Student: The target is a CheY-like receiver domain from Pseudomonadota: MASPAKALNGLRILVVEDNFLAAEVIRVVLEDNGYTVVGPVGRVDDGVRLAEAEALDGAVLDVNLNGDRCFPIAETLRGRGVPFMFLTGYDSSSIPAELRDTQRLGKPILEQQLIDAIGDLLAG

The starting binder is a nanobody, numbered sequentially along its chain: QVQLQESGGGLVQAGGSLRLSCAASGTSFSINSGGWYRQAPGKEREFVATIDEDGSTYYADSVKGRFTISRDNAKNTVYLQMNSLKPEDTAVYYCAVDIRLRGGGGGYRAYWGQGTQVTVSS

The predicted pose of the binder on its target:
Amino acid sequence: MASPAKALNGLRILVVEDNFLAAEVIRVVLEDNGYTVVGPVGRVDDGVRLAEAEALDGAVLDVNLNGDRCFPIAETLRGRGVPFMFLTGYDSSSIPAELRDTQRLGKPILEQQLIDAIGDLLAG
Amino acid sequence: QVQLQESGGGLVQAGGSLRLSCAASGTSFSINSGGWYRQAPGKEREFVATIDEDGSTYYADSVKGRFTISRDNAKNTVYLQMNSLKPEDTAVYYCAVDIRLRGGGGGYRAYWGQGTQVTVSS
Repeated sequence: MASPAKALNGLRILVVEDNFLAAEVIRVVLEDNGYTVVGPVGRVDDGVRLAEAEALDGAVLDVNLNGDRCFPIAETLRGRGVPFMFLTGYDSSSIPAELRDTQRLGKPILEQQLIDAIGDLLAG
Repeated sequence: QVQLQESGGGLVQAGGSLRLSCAASGTSFSINSGGWYRQAPGKEREFVATIDEDGSTYYADSVKGRFTISRDNAKNTVYLQMNSLKPEDTAVYYCAVDIRLRGGGGGYRAYWGQGTQVTVSS
């Protein structure tokens, strides 16, 4: 018997995270809660490609991607009207002024916090 | 070059316990995070557990409360303590690690072990 939650929801969430196992946790949490994950990908250029090409309902972006910043991905998503949130570590660089009111979730990522944050993101 | 060596698998009766180990060896690396996956015959590989750099853990619902992932950074080793084993836990268990390579511009690279068989008899 298939899970009812997985049969009904298919909102598409882009995940950009350069750490493979962190990305896997995000994928599993989102999929267990009925979302479709686009990616995960770990590089800025791959993130921009998907942000331009895919039908998306939201996105979760790690700010630091192997020393590069996720901000080109964020600007692409903003231009398309796709809501997004940042994942931040305690080492994060400054976020540009035009993105400072973007929703953020601090690492380490807790399952319920991620699900609550995504719900808030998509409700707005 | 980084190599992973898994150990601790075997045959155990239902209700029993096993501890899997995954030791990483090589030069010029550090482990950022570790994880375990499993694959039963005829099924897709599925997520079991992860532990990140600061020790935070996440578990699949099917193993929560029975399995514990841990790490020993001095030994570059990730462990999976499996208690209250059930026949449905029978699978090949794979270790995965994200490795930060020194001198490589801050990138991570994922490495997978060769797998260790766990068989739980009823």

Where do they meet?

Tutor: The nanobody covers a hydrophobic helical patch formed by target Phe20, Leu21, Val25 and Val28, with polar Asn19 and Glu24 alongside. All structures and binding changes here are computed, and none is confirmed by measurement.

Student: Binder Tyr58, in CDR2, rests against target Val25, Val29 and Glu111. Is the Y58W variant a stronger binder?

Tutor: No, it is predicted to be weaker than the start, our reference. Its placement is uncertain, but the larger ring may not fit.

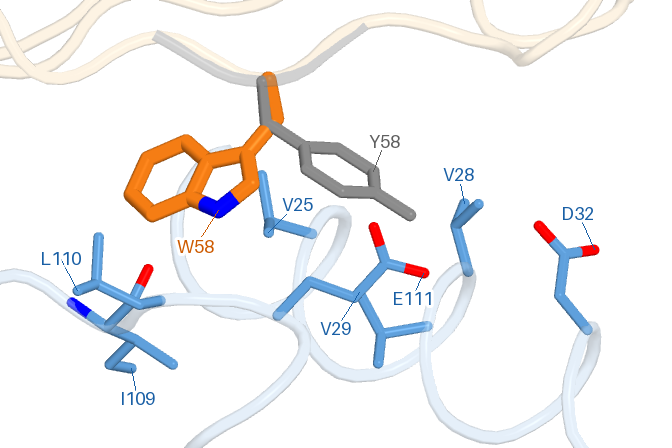
Y58W beside target Val25, Val29 and Glu111, with the old side chain gray, the new one orange and target residues blue. Here and below, any dashes link polar atoms that lie close in one sampled model; the text counts only contacts that most of the models share.

Student: Binder Asp98, in CDR3, touches target Asn19 and Phe20 and hydrogen-bonds to the backbone of Phe20 and Leu21. Is D98S expected to increase affinity?

Tutor: No, a decrease is expected. No reliable pose emerges, though serine may be too short to make those bonds.

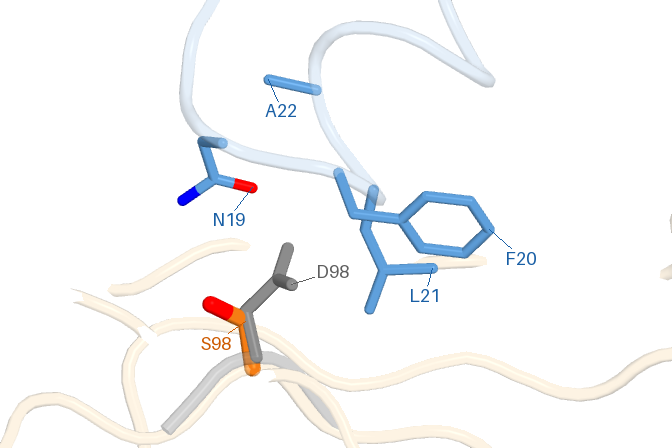
D98S beside target Asn19, Phe20 and Leu21.

Student: What affinity change is expected for D98E, at that same backbone contact?

Tutor: A decrease, again with unresolved contacts. Glutamate keeps the charge but is longer, which suggests that geometry matters.

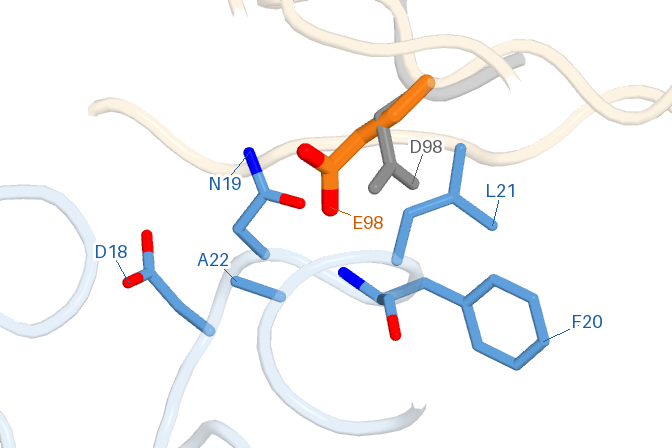
D98E beside target Asn19, Phe20 and Leu21.

Student: Binder Ser33, in CDR1, hydrogen-bonds to target Asn19 and touches Leu21. Should S33V keep, gain or lose binding?

Tutor: It is predicted to lose binding. The arrangement is unclear, but valine's side chain cannot hydrogen-bond, a plausible cost beside Asn19.

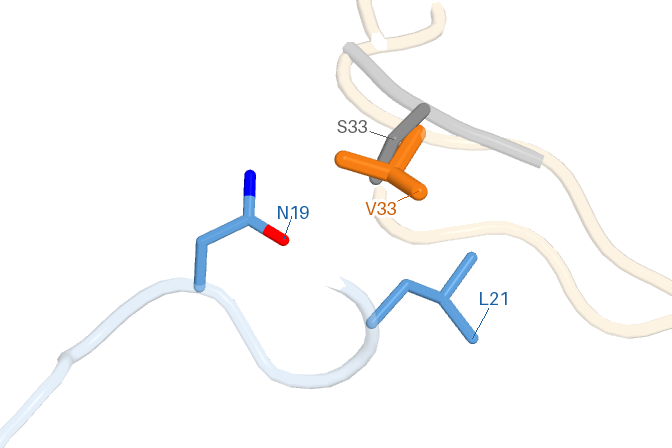
S33V beside target Asn19 and Leu21.

Student: Binder Gly106, in CDR3, grazes target Asn66. Does G106L strengthen binding?

Tutor: No, modelled binding gets weaker. There is no dependable structure, and so faint a contact doesn't explain the loss.

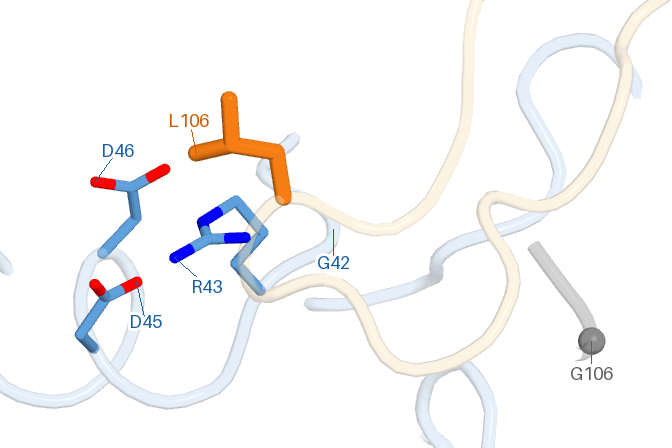
G106L with target Gly42, Arg43, Asp45 and Asp46.

Student: Y58A removes the binder ring lying against target Val25, Val29 and Glu111. Is this variant a stronger binder?

Tutor: No, it is predicted to be weaker, with no settled pose. In this reference, the ring may help hold the nanobody in place.

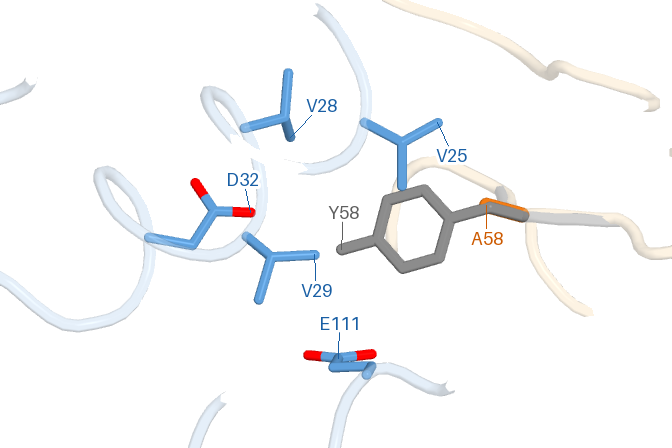
Y58A beside target Val25, Val29 and Glu111.

Student: Binder Gly107, in CDR3, also brushes target Asn66. Is G107S expected to increase affinity?

Tutor: No, a decrease is expected. Serine's contacts are unknown; perhaps the loop needs glycine's flexibility.

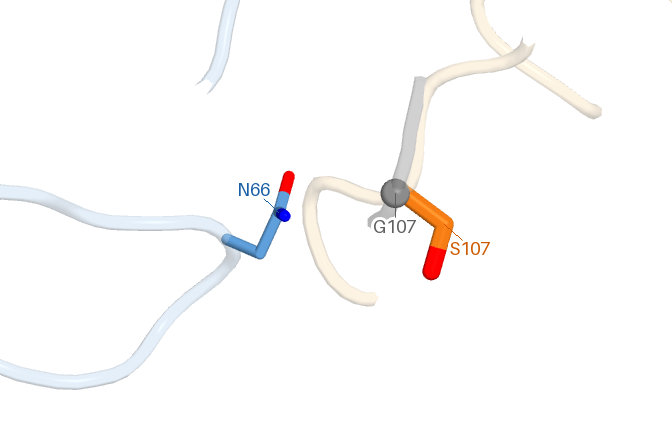
G107S beside target Asn66.

Student: Binder Tyr108, in CDR3, leans on target Asp18 and Asn19. What change is expected for Y108N?

Tutor: A decrease in affinity. The variant cannot be placed with confidence, but asparagine probably covers less surface than the ring.

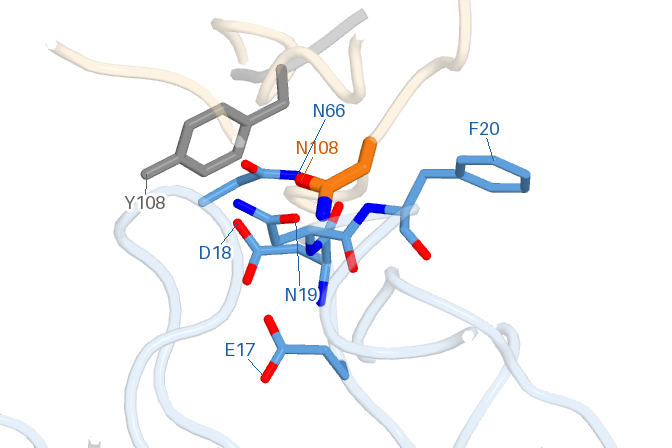
Y108N beside target Asp18 and Asn19.

Student: Binder Thr50, in CDR2, sits against target Leu21 and Val25. Should T50S keep, gain or lose binding?

Tutor: A loss is predicted, so the start remains the reference. The pose is doubtful, though threonine's methyl group presumably suits those hydrophobic neighbours.

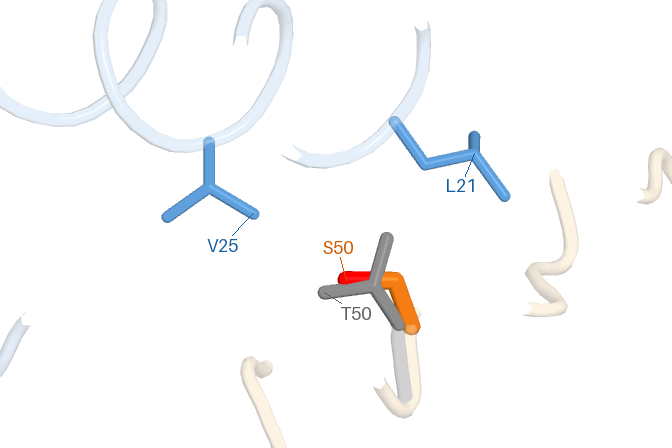
T50S beside target Leu21 and Val25.

Student: In CDR2, binder Asp52 skims target Pro108, and Asp54 has no lasting contact. Does D52L/D54G strengthen binding?

Tutor: Yes, computed binding strengthens, and this becomes the reference. Leu52 nestles against target Leu21 and Ala22, while Gly54 makes no steady contact. Binder Asn32 gains a hydrogen bond to target Asn19, and binder Tyr58 leaves target Val29 and bonds to the Ile109 backbone. Leucine plausibly suits this patch better than a charge, but the trial cannot separate the two replacements.

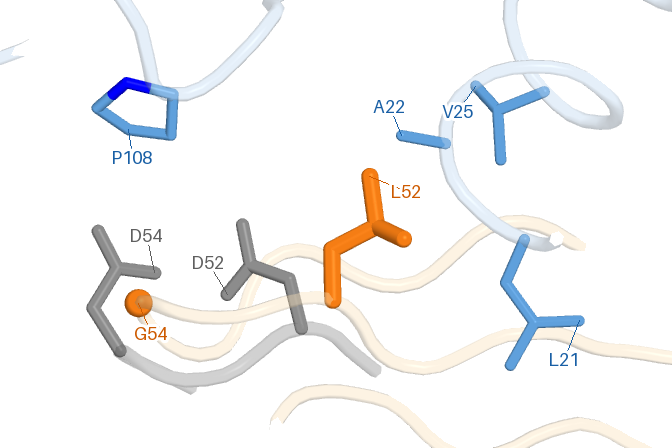
D52L/D54G with target Leu21, Ala22, Val25 and Pro108.

Student: Binder Asp98 now touches target Asn19, Phe20 and Leu21, keeping its backbone bonds. Is the D98L variant a stronger binder?

Tutor: No, it is predicted to be far weaker, with no trustworthy pose. Leucine's side chain cannot accept hydrogen bonds, which probably leaves that backbone unsatisfied.

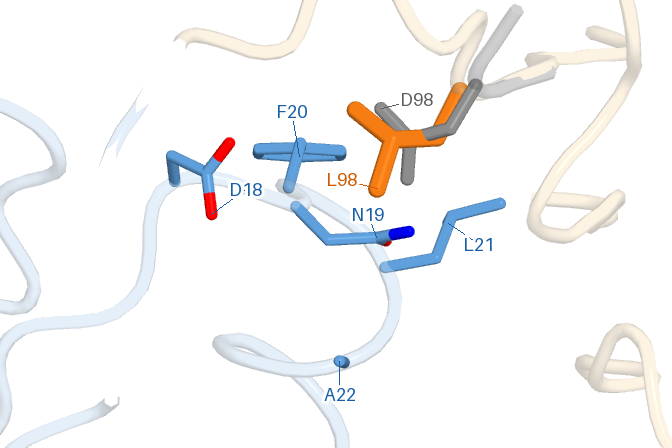
D98L beside target Asn19, Phe20 and Leu21.

Student: Binder Gly35, in CDR1, only just reaches target Leu21. Is G35L expected to increase affinity?

Tutor: No, a large decrease is expected. The new contacts are uncertain, but leucine may take up the space that target Leu21 needs.

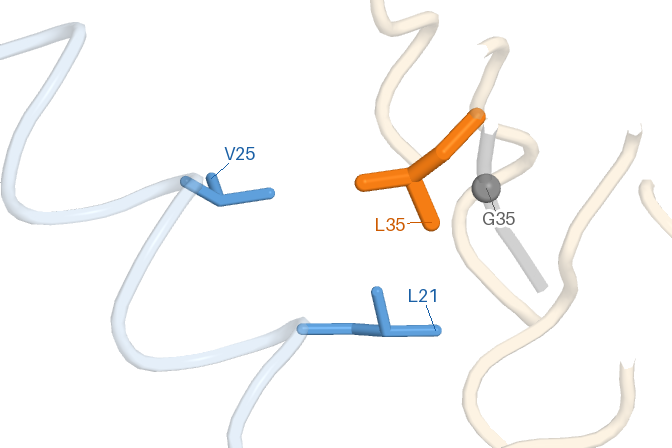
G35L beside target Leu21 and Val25.

Student: Binder Ser56, in CDR2, lightly touches target Pro108, while binder Asp98 holds the backbone of target Phe20 and Leu21. What change is expected for S56V/D98F?

Tutor: A large drop in affinity, with no clear binding arrangement. Losing aspartate is a likely cause, though valine may contribute.

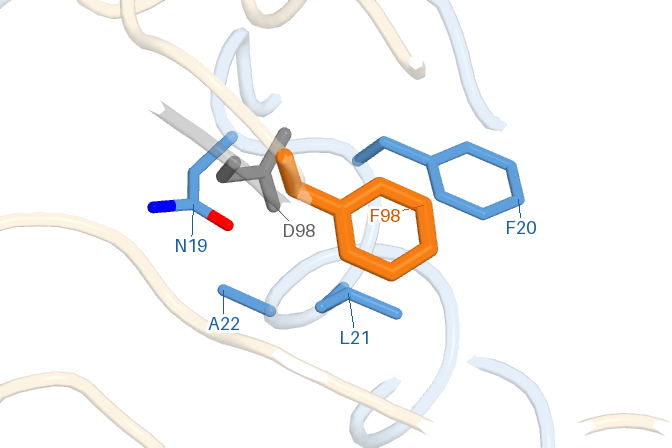
D98F beside target Asn19, Phe20 and Leu21.

Student: Should D98T, at that same backbone contact, keep, gain or lose binding?

Tutor: It is predicted to lose binding. Thr98 touches target Asn19 and Leu21 and hydrogen-bonds to Asn19, but the backbone bonds disappear. A hydroxyl apparently cannot stand in for aspartate's carboxylate.

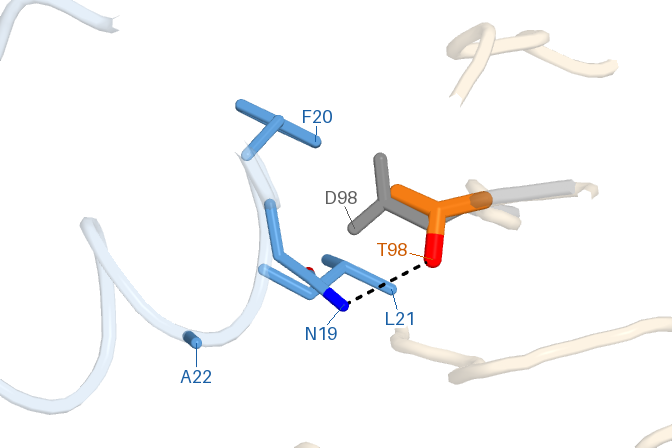
D98T beside target Asn19, Phe20 and Leu21.

Student: Binder Tyr58 now touches target Val25 and bonds to the Ile109 backbone. Does Y58A strengthen binding in this reference?

Tutor: Yes, predicted binding strengthens, and the replacement is carried forward. The pose shifts, setting Ala58 against target Val25 and Val28. Binder Ser56 takes over the bond to target Ile109, while binder Leu52 reaches Ile109 and binder Phe47 meets target Glu24. Binder Asn32 loses its bond to target Asn19, and binder Asp98 loses its Asn19 packing and Phe20 bond. Since Y58A fares worse in the starting design, D52L/D54G seems to make this shift favorable.

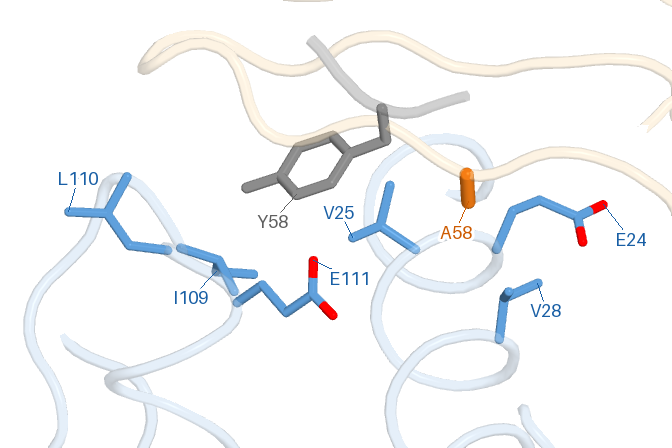
Y58A with target Val25, Val28 and Ile109.

Student: Binder Ser33 now touches just target Leu21. Is the S33N variant a stronger binder?

Tutor: Yes, it is predicted to be stronger and becomes the reference. Asn33 keeps that contact and hydrogen-bonds to target Asn19. Binder Tyr37 gains packing against target Glu24, while binder Leu52 leaves Leu21. The longer polar side chain probably restores a bond that serine no longer reaches and valine cannot make.

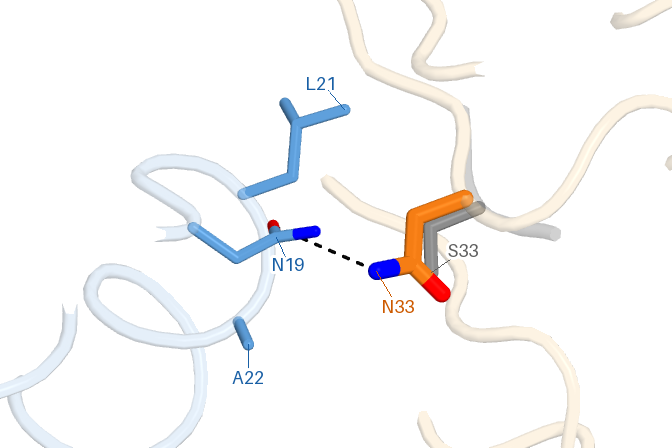
S33N beside target Asn19, Leu21 and Ala22.

Student: Which design is best overall?

Tutor: S33N/D52L/D54G/Y58A is predicted to bind far better than the start, with moderate confidence in its interface. Its sequence is: QVQLQESGGGLVQAGGSLRLSCAASGTSFSINNGGWYRQAPGKEREFVATILEGGSTAYADSVKGRFTISRDNAKNTVYLQMNSLKPEDTAVYYCAVDIRLRGGGGGYRAYWGQGTQVTVSS

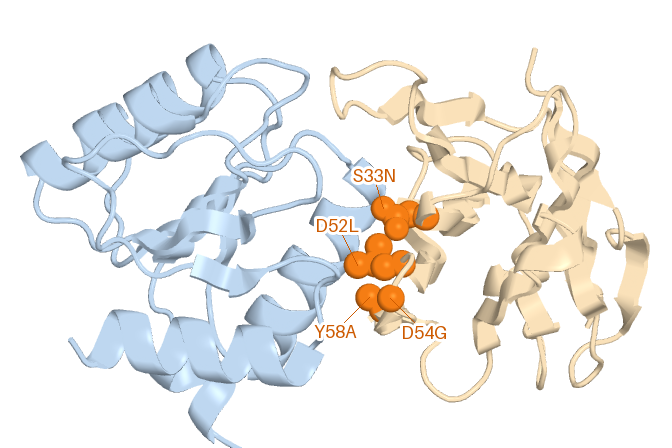
The final complex, with the target pale blue, the binder pale orange and side chains that differ from the start as orange spheres.

Student: What does this target want from a binder?

Tutor: The predictions favor hydrophobic cover edged with hydrogen bonds. Binder Tyr37, Ala96, Ala110 and Trp112 surround target Phe20, while binder Thr50, Leu52 and Ala58 together cover target Leu21, Ala22, Val25, Val28 and Ile109. Binder Asn33 and Asp98 supply polar partners for target Asn19. Binder Tyr37, Glu53 and Ser56 bond to target Glu24, Tyr90 and the Ile109 backbone, respectively.

On the binder, they favor keeping Asp98, which beats every alternative tried, along with Thr50 and Tyr108. They disfavor valine at 33, bulk at 35, tryptophan at 58 and the replacements tried at Gly106 and Gly107. Alanine at 58 helps only once D52L/D54G is present, so the best side chain there appears to depend on the rest of CDR2.